# Fitting a minibinder to a bacterial nucleotidyltransferase

A glycine sits in the middle of our site, on a helix of a bacterial nucleotidyltransferase. With no side chain, it leaves a dip among its larger neighbours: leucine and valine toward one end, glutamine and arginine toward the other. Facing it is a helical minibinder of 78 residues.

The target sequence: MSPNPRKLLDSLENFRKAFDKLESALQIEPDRELVVEGTIQRFETVVELVWKMLKRGLKYEGIHPQTPRETMQQGFAAGWLSNEIVWQDLLDNRNKSSHEYLDDDFVDEYYEEIKGFEAPIKQLLAFLEARYAHLS

The starting binder: MKKMSLKEFFEEINKVLDELNDDKIEEQFNYMLKIVEELKKKGDKESISVARSALIAFALINPKYEKEMTKLVKELKQ

Here is the predicted structure of the unmutated complex.
């Protein structure tokens, strides 16, 4: 018996909206001080929604992960995620304290790392949209 | 400004950000400054974080007052 897809579809819509905001921020030249910090804020929102989206997608498939690490492991087992190094780095970024981005050198380095996560997150979003398109 | 919870400030900030309009940007900036001042008066770590984040988000959307916002953001990093 399939669960109610409303929470799944709401999560997917929120993930799409947050990703589009991140993508638009990445198109702005980072020559303004607050563009870098604003892009980081949008990225951190996207990361939280990635984990929420994975958890709800897996739950809809009958899999009930309890932790972010388990969620990632089950995403790999389901074939939803590829490139374990990139996704492990993303999990490590989620675990880093926000206090670290107060350092100017850290902020610039973090911004460059965010660019590396854009394509994998975009691929996951598009995959899940295609997978659940019949539920809309 | 009426005494508000942190959640109520967060909702009001998001309303301002969603409604940003070039024609009203000066009024909207001044209103954001009032919100920031109230959060500064609360003074706790979470309120300061919300104020800082609001200024950053505003400047990302509309850069007109970015110099002023950058100054305030730097003051709030403490």

Every structure and outcome here is a prediction from a model, and none has been checked by experiment.

At the start, binder helix 3 lays L60 against that glycine, target G38, and against target V35 and R42. Binder I56 rests on target E37 and Q41, while binder A59 hydrogen-bonds through the backbone to target R32. From helix 4, E66 forms a salt bridge with target R32, K74 forms one with target E33, and V73 leans on target L34. Binder R52 and K77 pair with target E37.

Each step mutates the best binder so far, the incumbent, and is compared with it. Mutations carry forward only when the variant comes out ahead.

## Where helices 3 and 4 meet the target

We begin with L55F+L60T, which is computed to be unfavorable. In the incumbent, L55 only grazes target L34, while L60 covers target V35, G38 and R42. The variant cannot be placed reliably, so we have no new contacts to read. Threonine may be too short and polar to replace leucine, but the larger phenylalanine could also be responsible.

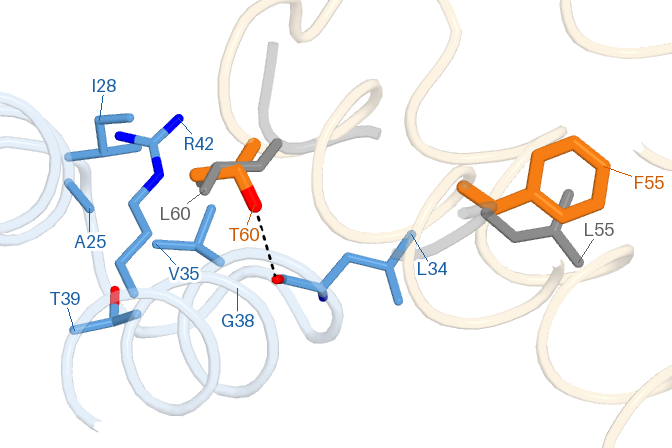
Binder mutations L55F+L60T near target L34, V35, G38 and R42, with old side chains in gray, new ones in orange and target residues in blue. Each close-up shows one of several predicted models, with close polar atoms joined by dashes; the description keeps to bonds found in a majority of the models.

With T70K, on helix 4, the modelled interaction gets weaker. The threonine lies at the fringe of target E33 and L34. A lysine might in principle pair with that glutamate, but no dependable arrangement of the complex emerges. A nearby opposite charge is no guarantee of a gain.

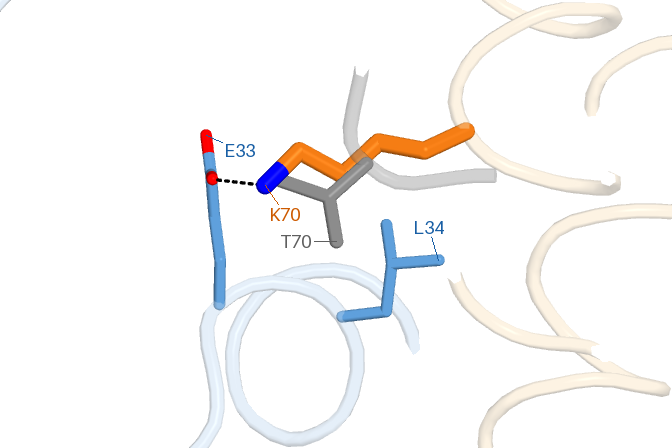
Binder mutation T70K beside target E33 and L34.

Next is S53Y+I61D+M69A, predicted to be beneficial. On helix 3, tyrosine settles against target Q41, which serine hardly reaches, and aspartate turns a glancing contact with target R42 into a salt bridge. Position 69, on helix 4, stays marginal to target L34. Elsewhere, binder D18 pairs with target K21, binder I56 reaches target L34, and binder L60 gains a backbone hydrogen bond to target R32. Some contacts lapse, including the bridge from binder R52 to target E37. The ring and the new charge are plausible contributors, though neither is isolated. All three mutations carry forward.

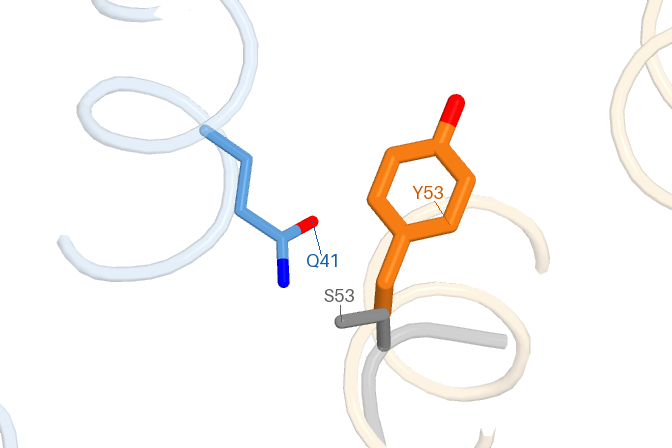
Binder mutation S53Y beside target Q41.

Y53I+L60I is predicted to be severely damaging. It replaces the ring on target Q41 and the leucine that now spans target I28, V35, G38 and R42, and the binder's placement becomes uncertain. Isoleucine is hydrophobic too, but it branches next to the backbone, so shape may be the problem at either position.

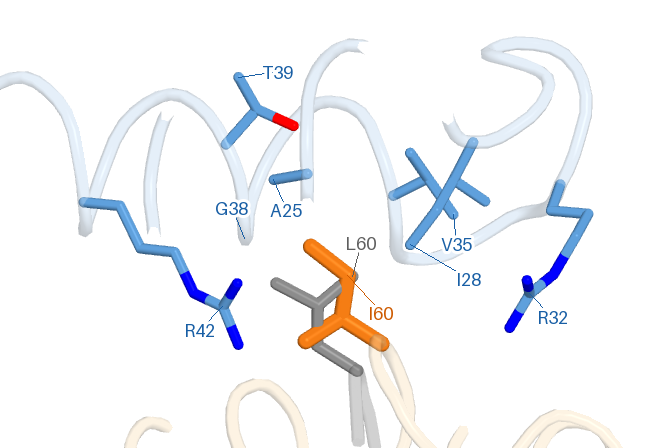
Binder mutation L60I among target I28, V35, G38 and R42.

The step S49V+A59G+A69G is computed to be unfavorable. Position 49, on helix 3, has no lasting target contact with either side chain. Position 59 still skims target R32 and L34, and position 69 loses its faint touch on target L34. Binder R52 regains target E37, but binder L60 leaves target I28 and binder P63 leaves target R32. Glycine generally destabilizes helices, which could loosen this part of the binder.

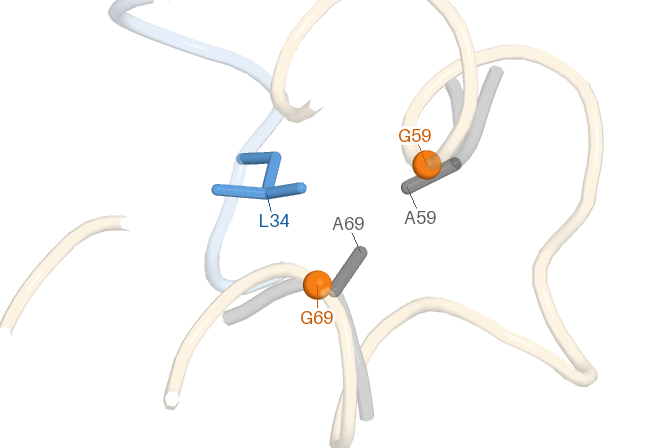
Binder mutations A59G+A69G near target L34.

## The outlying end of helix 3 and the contacts around the target's loop

K45N is predicted to be neutral, so the incumbent stays. Neither lysine nor asparagine engages the target consistently from this part of helix 3, which fits the lack of effect.

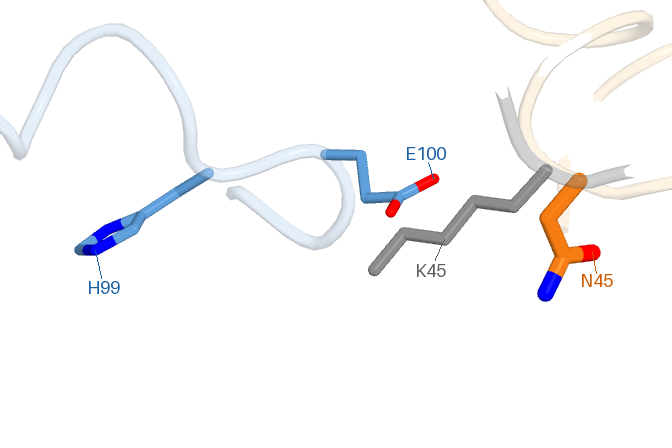
Binder mutation K45N, shown with target H99 and E100.

With K45Y+E66T, the modelled interaction gets much stronger. Tyrosine 45, like the lysine, has no regular partner on the target. On helix 4, the old E66 lies against target R32 and E33, with a salt bridge to the arginine and a hydrogen bond to the glutamate's backbone. Threonine keeps only the packing on target E33, and binder T70 gains a hydrogen bond to that residue. Removing a negative charge beside an acidic residue may outweigh the lost bridge, although we cannot separate this from an effect of the tyrosine. Both mutations join the incumbent.

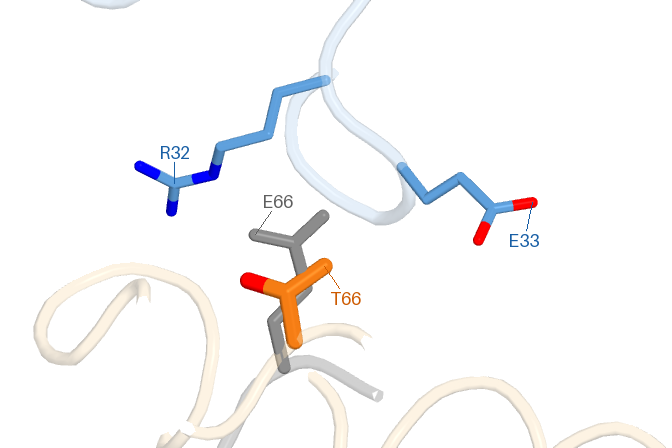
Binder mutation E66T beside target R32 and E33.

I56Y+A57N+T70K is computed to be highly unfavorable. In the incumbent, I56 nestles among target L34, E37 and Q41, A57 just reaches target Q41, and T70 hydrogen-bonds to target E33. The variant yields no trustworthy complex. T70K is a suspect, given its result alone, and a bulky tyrosine may also crowd the space that isoleucine fills.

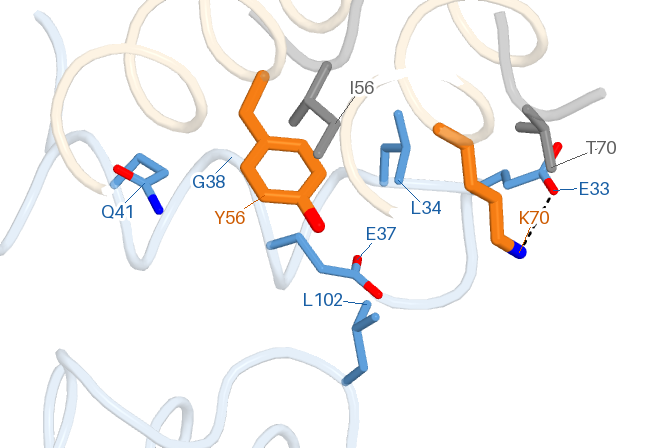
Binder mutations I56Y+T70K near target E33, L34, E37 and Q41.

Now take R52L+Y53S+K77A, which is predicted to be strongly deleterious. In the incumbent, R52 only brushes target E100, and K77, in the terminal loop, only brushes target D103. Binder Y53 has the firmer contact, on target Q41. Losing that ring is a reasonable explanation, but two positive charges go with it, and the variant's position is too uncertain to settle the matter.

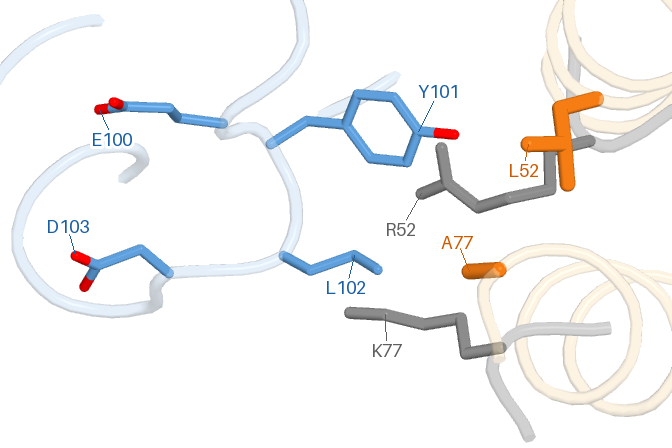
Binder mutations R52L+K77A, shown with target E100, Y101, L102 and D103.

For Y45I+P63D, the modelled interaction gets much weaker. Position 45 remains out of regular contact. Proline 63, early in helix 4, rests against target R32, whereas aspartate scarcely meets it and forms no salt bridge despite the complementary charge. The proline's packing or rigidity may matter, though an indirect role for binder Y45 remains possible.

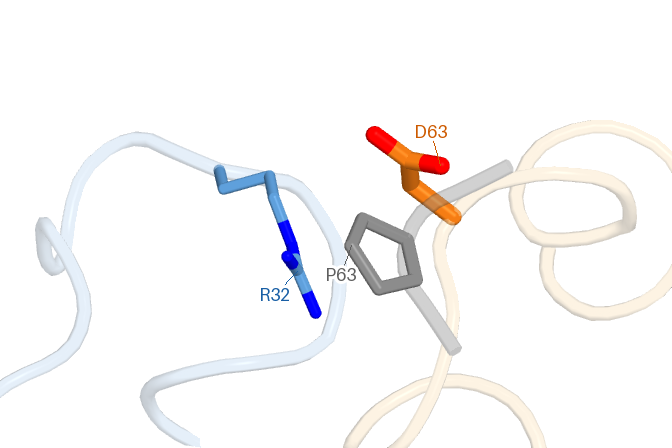
Binder mutation P63D beside target R32.

## The glycine dip and its polar rim

A57Q is predicted to be advantageous. From helix 3, alanine makes only slight contact with target Q41. Glutamine reaches farther, hydrogen-bonding to the backbone of target G38 and to target Q41 and R42. Its amide can both donate and accept, which seems well suited to polar neighbours and a backbone left accessible by glycine. Binder R52 also recovers its bridge to target E37, while binder T70 loses its hydrogen bond to target E33. This mutation is made alone, so it earns the credit, and we keep it.

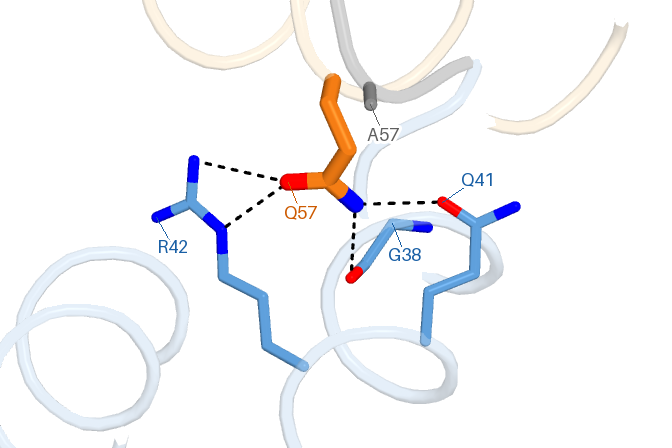
Binder mutation A57Q facing target G38, Q41 and R42.

At the same position, Q57Y is computed to be very unfavorable. Tyrosine lies against target K21 and R42, with a backbone hydrogen bond to the arginine, but the bonds to target G38 and Q41 disappear. Binder L60 shifts from target V35 to L34, and binder T66 leaves target E33. Even a new bridge from binder D61 to target K21 apparently cannot make up for the amide.

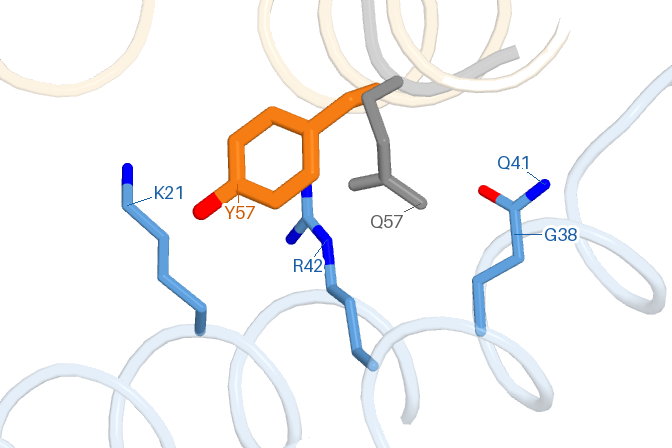
Binder mutation Q57Y among target K21, G38, Q41 and R42.

D18E+Y53E+L60M makes the modelled interaction far weaker. On helix 1, position 18 loses its salt bridge, which in this incumbent is with target K17. Glutamate 53 still lies on target Q41, and methionine 60 keeps most of leucine's contacts, exchanging target I28 for A25. These modest changes do not, by themselves, explain so large a drop.

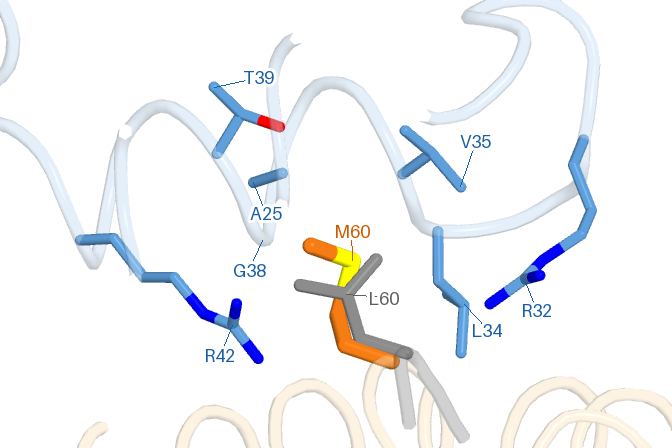
Binder mutation L60M among target A25, V35, G38 and R42.

## Helix 1 and the central face of the binder

D18Q is predicted to be tolerated, with no gain, and the incumbent keeps its aspartate. Glutamine gives up the salt bridge to target K17 and finds no other stable partner. That peripheral charge pair therefore seems to contribute little.

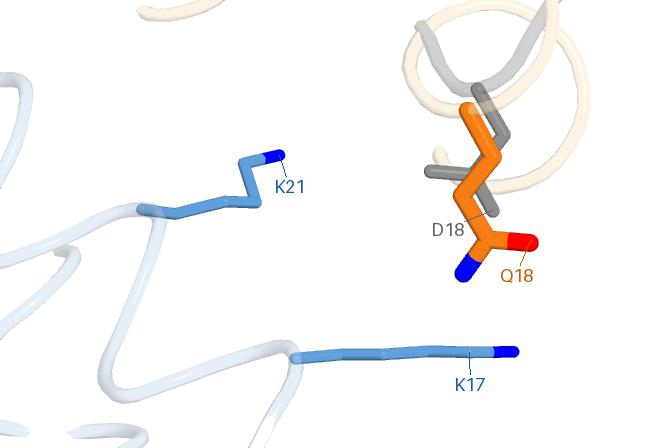
Binder mutation D18Q near target K17 and K21.

I56R is predicted to be highly damaging. Arginine retains isoleucine's contacts with target L34, E37 and Q41 and adds a salt bridge to target E100, while binder R52 loses its bridge to target E37. Placing a flexible, charged side chain in a snug site, one turn from another arginine, probably costs more than the new pair returns.

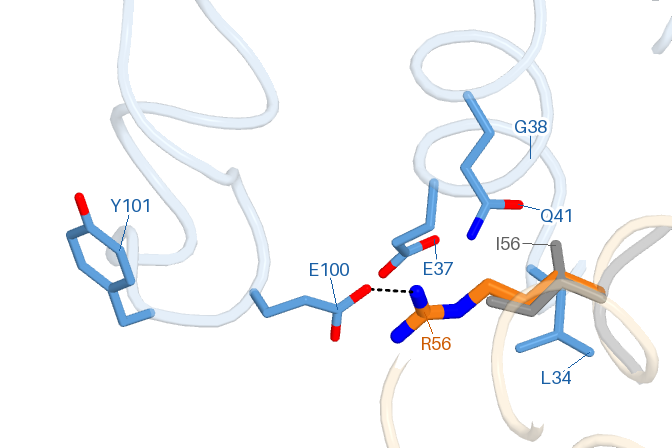
Binder mutation I56R near target L34, E37, Q41 and E100.

With Q57H+P63Y, the modelled interaction gets considerably weaker. Histidine still hydrogen-bonds to target Q41 and R42, but merely rests on target G38 without bonding to its backbone. Tyrosine 63, like proline, contacts target R32. Around them, binder Y53 and I56 come off target Q41 and binder T66 comes off target E33, while binder L60 and V73 pick up target L34. Either ring could be disturbing the fit.

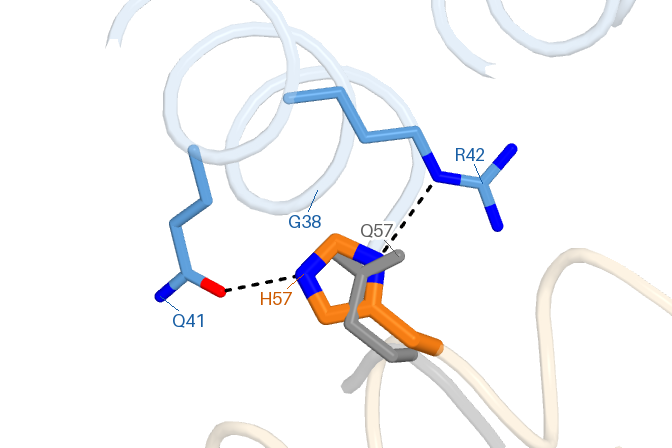
Binder mutation Q57H facing target G38, Q41 and R42.

The pair D18A+L60M is predicted to be neutral and is not carried forward. Again the bridge to target K17 goes, and again methionine trades target I28 for A25 while still covering target V35, G38 and R42. Since both changes are accommodated here, suspicion in the earlier D18E+Y53E+L60M step falls mainly on Y53E, although we never see that mutation alone.

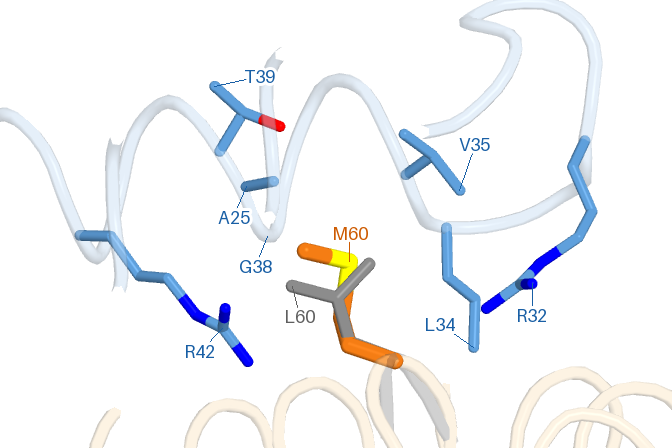
Binder mutation L60M, shown with target A25, R32, V35, G38 and R42.

P63I+A69G is computed to be strongly unfavorable. The binder sits differently on the target: isoleucine 63 leaves target R32 for slight contact with target I28 and V35, and position 69 loses its light touch on target L34. Removing a proline and adding a glycine both relax backbone constraints, so helix 4 may no longer be held in the same way.

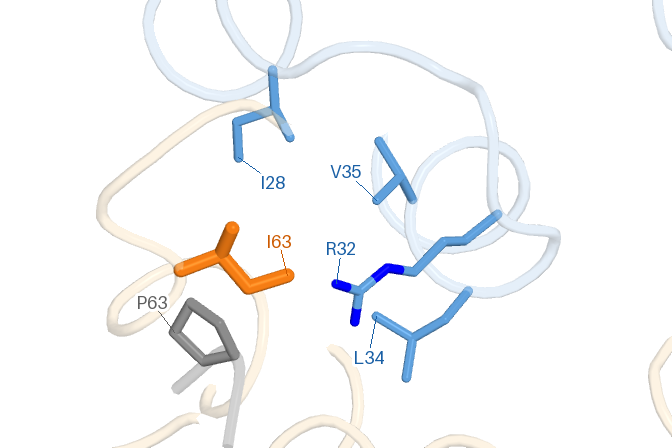
Binder mutation P63I near target I28, R32, L34 and V35.

Q57E+L60Q is predicted to be very deleterious. Glutamate keeps a hydrogen bond to target Q41 and forms a salt bridge with target R42, but loses the bond to the target G38 backbone, plausibly because it lacks the amide's donor. Glutamine 60 loses target V35 and puts a polar group where leucine offers only hydrocarbon. The bridge from binder R52 to target E37 also goes. Either mutation could account for the drop.

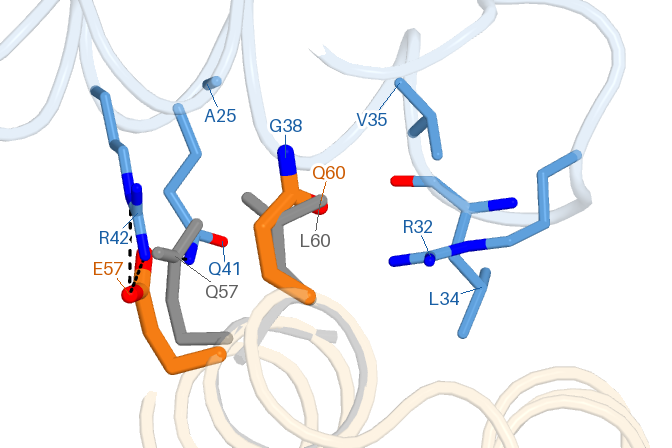
Binder mutations Q57E+L60Q facing target V35, G38, Q41 and R42.

## The whole interface

The best design in the series carries K45Y+S53Y+A57Q+I61D+E66T+M69A. Its modelled interaction is much stronger than that of the start, and its interface is predicted with confidence.

Its sequence: MKKMSLKEFFEEINKVLDELNDDKIEEQFNYMLKIVEELKKKGDYESISVARYALIQFALDNPKYTKEATKLVKELKQ

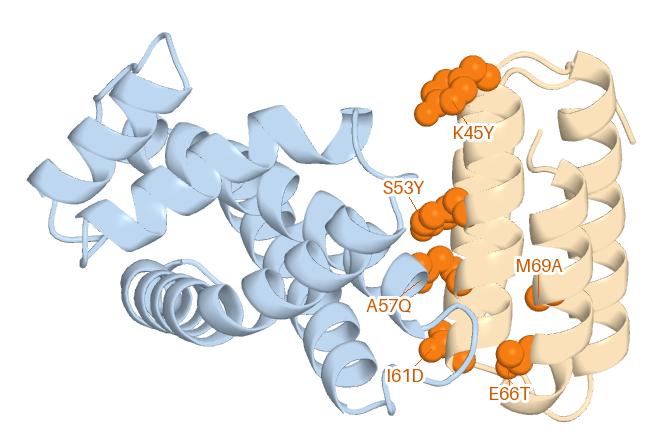
The final complex, with the target in pale blue, the binder in pale orange and side chains that differ from the start as orange spheres.

So what does this target want? The predictions favor an interface carried by binder helix 3. The clearest evidence supports glutamine at 57, bonding to the target G38 backbone and to target Q41 and R42, and a compact hydrophobic residue, isoleucine, at 56. Position 60 suits leucine, or apparently methionine, over target V35 and G38. With less certainty, because they arrive together, the predictions favor tyrosine at 53 against target Q41 and aspartate at 61 opposite target R42. Binder R52 adds a salt bridge to target E37.

Along the target's loop, the favored design makes backbone hydrogen bonds from positions 59 and 60 to target R32, rests proline 63 on that arginine, and offers a small, neutral threonine at 66 to target E33. The salt bridge from binder position 18 looks optional, and the contacts leave the role of binder Y45 unexplained.

The predictions argue against arginine at binder position 56, tyrosine at 57 and lysine at 70. Combined mutations also cast doubt on polar or beta-branched residues at 60, on replacing binder Y53 or P63, and on glycines within the binder's helices. Above all, they disfavor giving up close packing or well-matched hydrogen bonds around the target's glycine for the sake of an extra salt bridge.